Engineer: The target is a phage tail protein from Leuconostoc.

Target sequence: MNYLVEIKTSLDNDKTLSQWEKMTFVGRIPQKYIDKTDMTTILITGLSNGFTGFGGNHSRAREQEIELKIWYKPNTSFEDFEWALNEAMESIGFYGFSYDGPEVDEETTQNKSVLQYRRTKFKGE

Starting minibinder sequence: SNIEALKKLSKEDRDDLTAVSIQRLYQYNMTVKEAELVIKSQEPDVSKDAIREVLFQVVKFAKENNSTDPDDAIKYVNRLVGDN

Analyst: Every structure and outcome here is a computed prediction, with nothing measured in a lab.

Engineer: The first step is Y28->Q + M30->H, in the binder loop between helices 2 and 3. How does it fare?

Analyst: It ranks far lower than the starting design, which remains the reference, meaning the best design so far. Binder Y28 lies against target L4, V26 and G27 and makes a backbone hydrogen bond to N2, while binder M30 rests on target N2 and V5. The variant has no reliable pose. More polar side chains probably suit this largely nonpolar patch poorly, though the step cannot separate their effects.

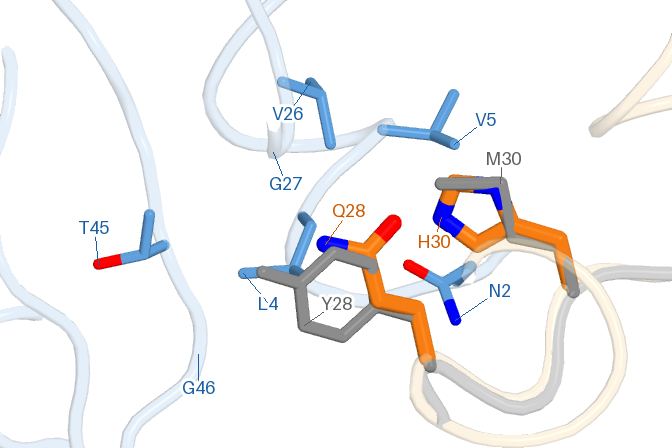
Y28->Q + M30->H laid onto the earlier pose, with old side chains gray, new ones orange, and target N2, L4, V5, V26, G27, T45 and G46 blue. Here and below, any dashes link polar atoms that lie close in one sampled model; the text goes by what most predictions agree on, which may be fewer bonds.

Engineer: What about Q23->D, in binder helix 2?

Analyst: It underperforms the reference in silico. Binder Q23 sits against target G27, and with aspartate the complex cannot be placed confidently. Glycine leaves the target backbone exposed, so a shorter, charged side chain may cover it less well and be costlier to shield from water.

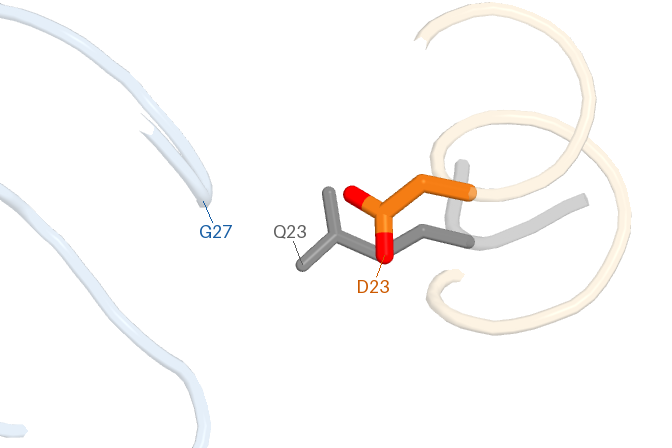
Q23->D, shown with target G27.

Engineer: And V20->R, on the same helix?

Analyst: That ranks lower. Binder V20 leans on target R28, whereas the variant gives no dependable pose. A plausible reason is that arginine brings both bulk and positive charge up against a target side chain that is already positive.

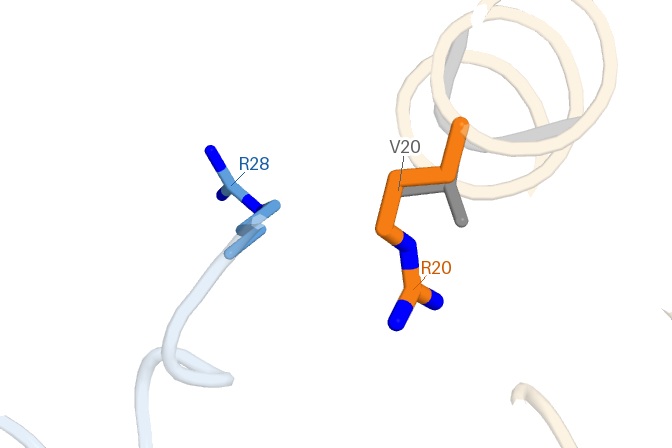
V20->R, shown with target R28.

Engineer: What does Q42->H do in binder helix 3?

Analyst: The ranking hardly moves, so the reference keeps glutamine. Binder Q42 contacts target F25 and hydrogen-bonds to the backbone of V26 and R28. Histidine keeps the F25 contact and the V26 bond, loses the R28 bond and adds packing against V26. Its polar ring seems able to do much of the amide's job.

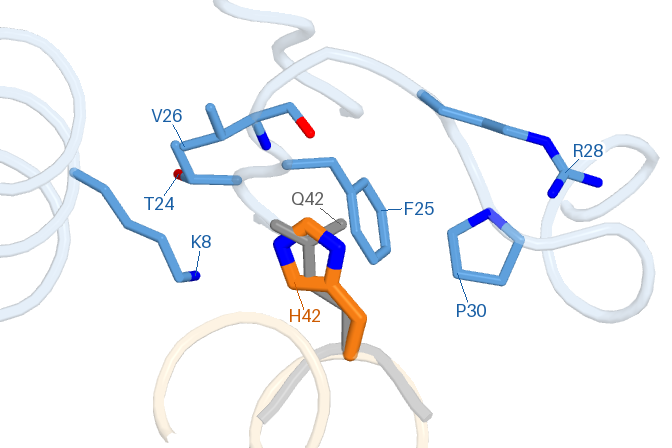
Q42->H, shown with target K8, T24, F25, V26, R28 and P30.

Engineer: How does N65->S, in binder helix 4, compare?

Analyst: It comes out level with the reference and is not carried forward. Neither asparagine nor serine makes a lasting contact with the target, which fits the lack of an effect.

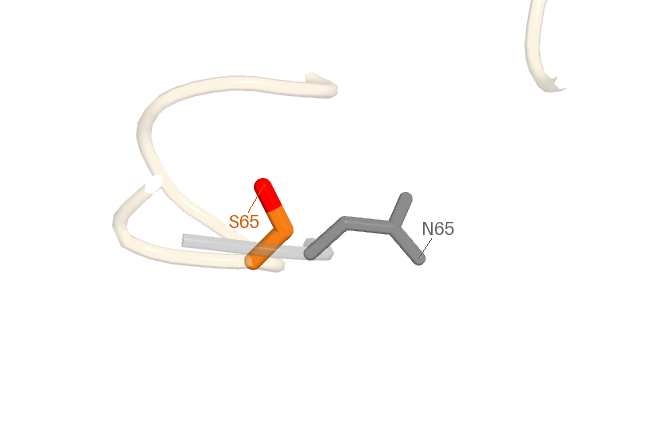
N65->S, with no target residue near enough to draw.

Engineer: Back in the binder loop, what happens with M30->T alone?

Analyst: In silico it underperforms by a wide margin. Methionine lies across target N2 and V5, and with threonine no trustworthy pose emerges. Since binder Y28 is intact, position 30 matters in its own right. The long, flexible, nonpolar methionine probably fits this surface in a way that short, branched threonine cannot.

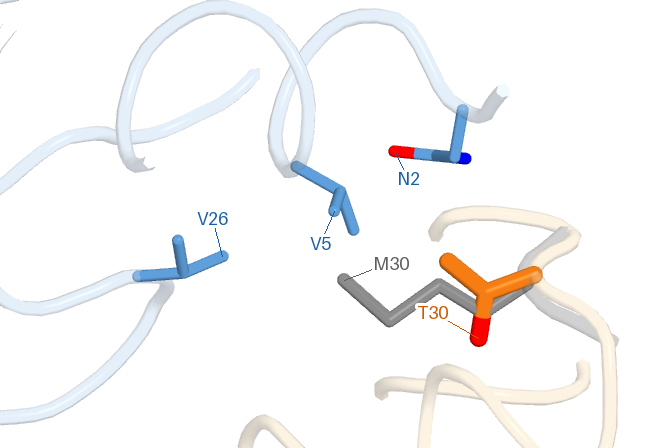
M30->T laid onto the earlier pose, with target N2, V5 and V26.

Engineer: And V38->F, in binder helix 3?

Analyst: It ranks far below the reference. Binder V38 only grazes target V5 and V26, which might suggest room for something larger, yet the phenylalanine variant cannot be docked with confidence. The likely explanation is that the gap is too small for an aromatic ring.

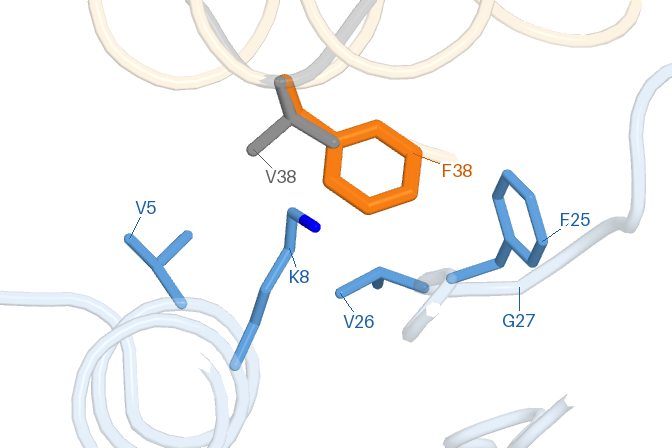
V38->F laid onto the earlier pose, with target V5, K8, F25, V26 and G27.

Engineer: What comes of E34->R + E43->I, in binder helix 3 and the loop after it?

Analyst: The pair ranks much lower. Binder E34 touches target N2 and hydrogen-bonds to its backbone, while binder E43 rests on target P30. The variant's pose is too uncertain to read. An arginine side chain cannot accept a hydrogen bond as glutamate does, which may matter, but either substitution could be responsible.

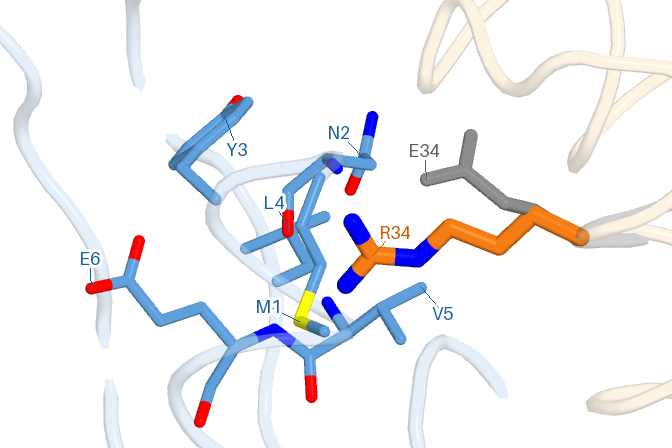
E34->R laid onto the earlier pose, with target M1, N2, Y3, L4, V5 and E6.

Engineer: How about E12->Q + V20->S, both in binder helix 2?

Analyst: This step ranks far higher and becomes the reference, so both substitutions carry forward. Binder E12 has no stable target contact, but Q12 meets target Q31, and S20 lies against target R28 as valine does. Elsewhere, binder D13 gains a salt bridge to target K32, binder D16 a hydrogen bond to the backbone of target Q31, and binder V38 packing against target V26. Binder Q42 loses its bond to the backbone of target R28. Removing a charge and shrinking a side chain may let helix 2 settle better, though neither can be credited alone.

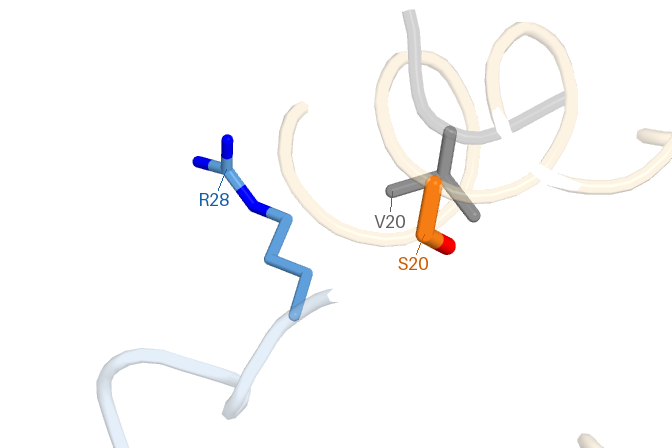
V20->S, shown with target R28.

Engineer: What does E34->Q do in binder helix 3?

Analyst: It underperforms the new reference heavily in silico. Glutamate's packing and backbone hydrogen bond at target N2 give way to faint contact with target M1, N2 and V5. Binder A19 gains contact with target R28, without making up the difference. Glutamine is nearly the same size as glutamate, so the negative carboxylate appears to be what counts, perhaps as a strong hydrogen-bond acceptor at the start of the target chain.

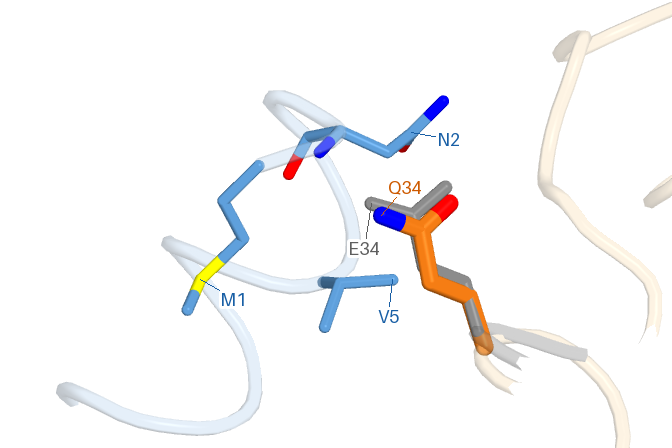
E34->Q, shown with target M1, N2 and V5.

Engineer: And K48->L, in binder helix 4?

Analyst: The ranking is essentially unchanged, and lysine stays. Neither side chain engages the target steadily, so trading a charge for a nonpolar group here seems to matter little to the interface.

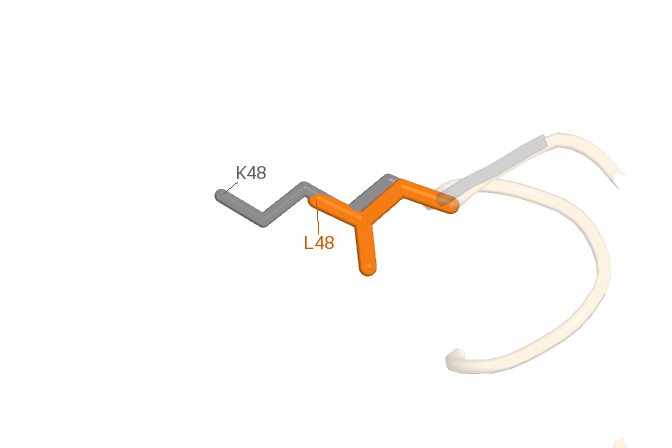
K48->L, with no target residue within drawing range.

Engineer: How does N29->K fare, in the binder loop after helix 2?

Analyst: It roughly ties with the reference and is not kept. Asparagine and lysine both just brush target N2. Although its binder neighbours Y28 and M30 lie on the target, this position appears to contribute little.

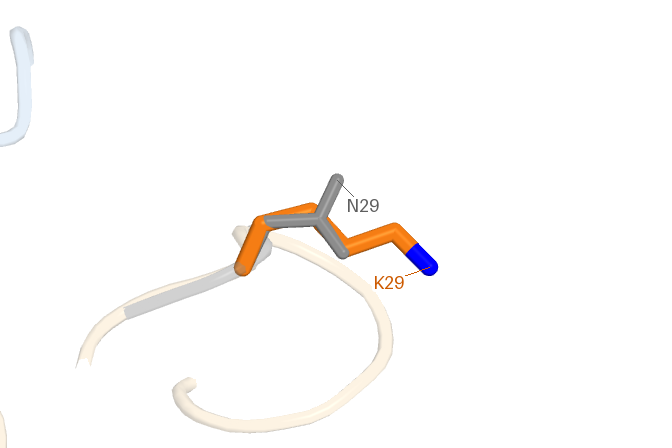
N29->K, with no target residue close enough to show.

Engineer: What about R24->F, in binder helix 2?

Analyst: It outperforms the reference in silico and takes its place. Arginine hydrogen-bonds to the backbone of target V26, whereas phenylalanine packs against that residue. Binder D16 gains a backbone hydrogen bond to target R28, and binder A19 now rests on R28 as binder S20 eases away. Binder V38 also gains contact with target V5. Covering the nonpolar valine with a ring is probably worth more than the hydrogen bond given up.

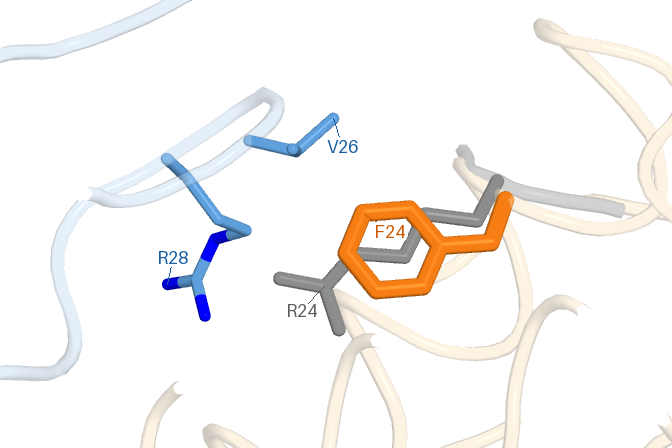
R24->F, shown with target V26 and R28.

Engineer: With F24 in place, what is the result of S20->D + I22->M on that helix?

Analyst: The variant ranks lower and is dropped. Binder S20 has only a glancing contact with target R28, while D20 packs against it and forms a salt bridge. Binder position 22 has no persistent target contact as isoleucine or methionine. The contacts do not explain the decline, and they show that an added salt bridge need not mean stronger predicted binding.

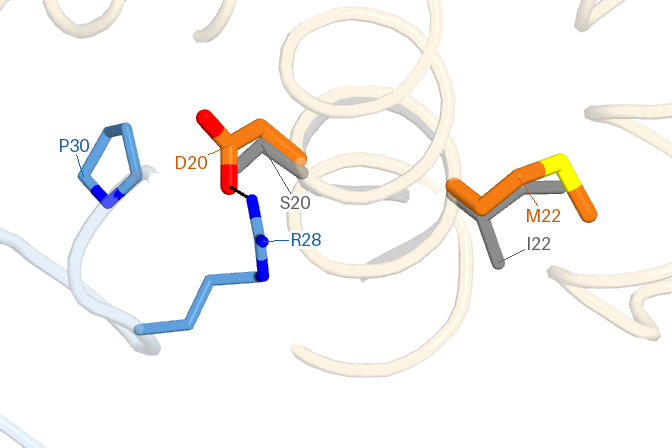
S20->D + I22->M, shown with target R28 and P30.

Engineer: And S20->Y + S41->N, in binder helices 2 and 3?

Analyst: Together they underperform in silico, so the reference stands. Binder Y20 packs against target R28, as does binder D16. Binder S41 only skims target K8 and D12, while N41 hydrogen-bonds to K8. However, binder D13 loses its packing and salt bridge with target K32, and binder D16 comes off target P30. The bulky tyrosine may displace helix 2, though the asparagine could also contribute.

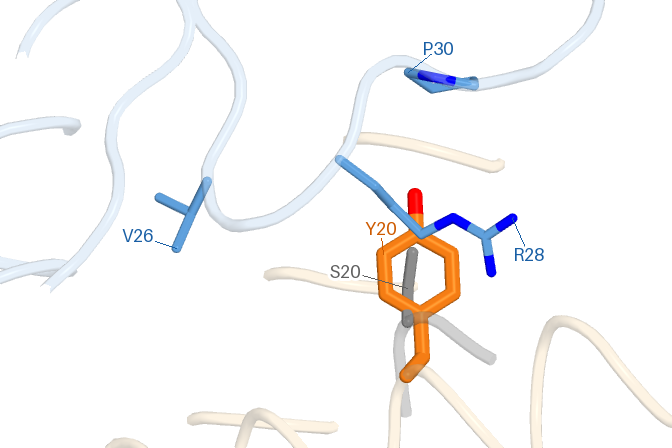
S20->Y, shown with target V26, R28 and P30.

Engineer: Where does L37->K, in binder helix 3, land?

Analyst: About even with the reference, which keeps leucine. Leucine has no regular contact with the target, and lysine only just reaches target M1 and T9. Such marginal contact seems too light to matter.

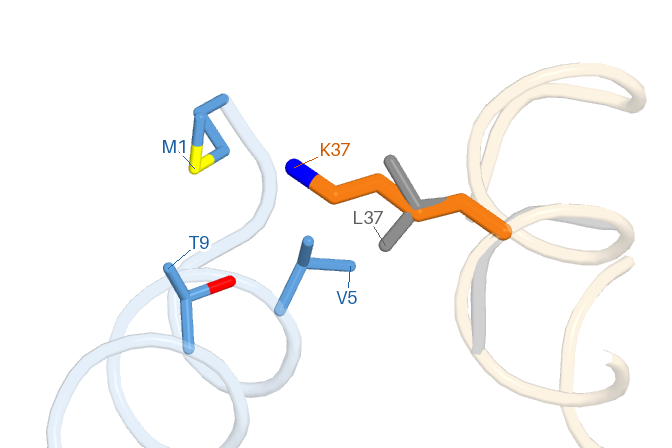
L37->K, shown with target M1, V5 and T9.

Engineer: What happens with Q12->V + S20->T, in binder helix 2?

Analyst: There is no real change in rank, and neither is adopted. Valine meets target Q31 as glutamine does, and threonine turns serine's light touch on target R28 into a hydrogen bond. Meanwhile, packing is lost between binder D13 and target K32, and between binder Q42 and target K8. The gains and losses may cancel.

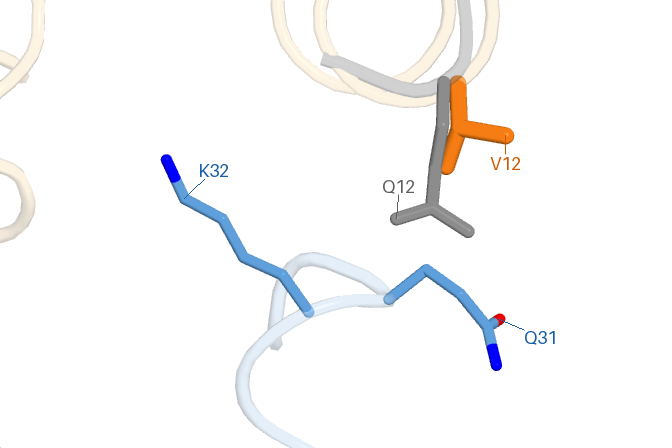
Q12->V, shown with target Q31 and K32.

Engineer: How does E43->F do, in the binder loop after helix 3?

Analyst: It ranks on a par with the reference, so glutamate remains. Binder E43 lies against target P30 and Y33 and forms a salt bridge with K32, while phenylalanine keeps only the P30 contact. Binder V38 gains packing with target K8, and binder D13 loses packing with target K32. The salt bridge from position 43 therefore looks dispensable.

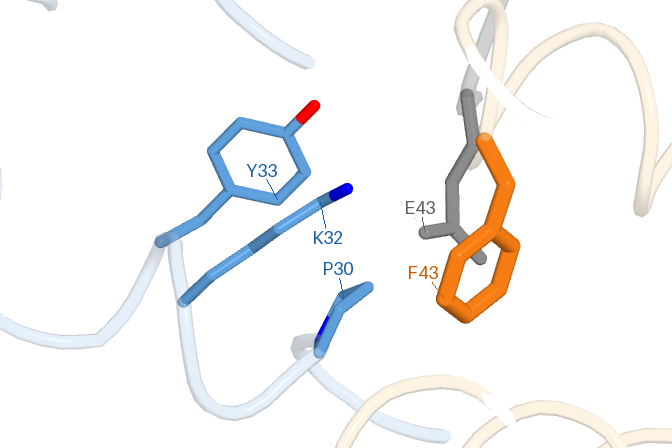
E43->F, shown with target P30, K32 and Y33.

Engineer: Which design is best overall?

Analyst: The one carrying E12->Q + V20->S + R24->F. It ranks far higher than the start, and its interface is predicted with confidence.

Final sequence: SNIEALKKLSKQDRDDLTASSIQFLYQYNMTVKEAELVIKSQEPDVSKDAIREVLFQVVKFAKENNSTDPDDAIKYVNRLVGDN

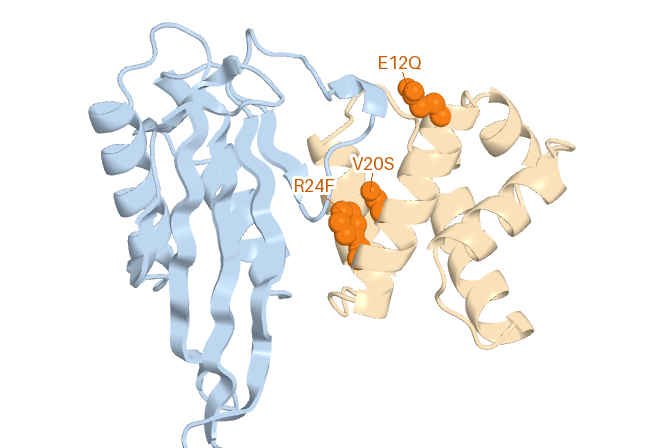
The whole final complex, with the target pale blue, the binder pale orange and the side chains that differ from the start as orange spheres.

Engineer: What does this target want from a binder?

Analyst: The predictions favor closely fitted, mostly nonpolar cover over target L4, V5, V26 and G27. On the binder, that means phenylalanine at 24, methionine at 30 and a compact valine at 38, along with tyrosine at 28, although no step tests that residue alone. They also favor glutamate at binder 34 for the backbone of target N2, glutamine at binder 23 against target G27, and glutamine or histidine at binder 42 for the backbone of target V26.

Along the target stretch from R28 to K32, binder D16 and D13 supply the modelled salt bridges, though neither is varied. Nearby, the best-ranked designs pair an uncharged residue at binder 12 with a small, neutral serine or threonine at 20.

The predictions disfavor removing the charge at binder 34, threonine at 30, phenylalanine at 38 and aspartate at 23. Bulky or charged residues at 20 also look best avoided, with only arginine tested in isolation. Binder positions 29, 37, 43, 48 and 65 tolerate the substitutions tried, but gain nothing from them in predicted binding.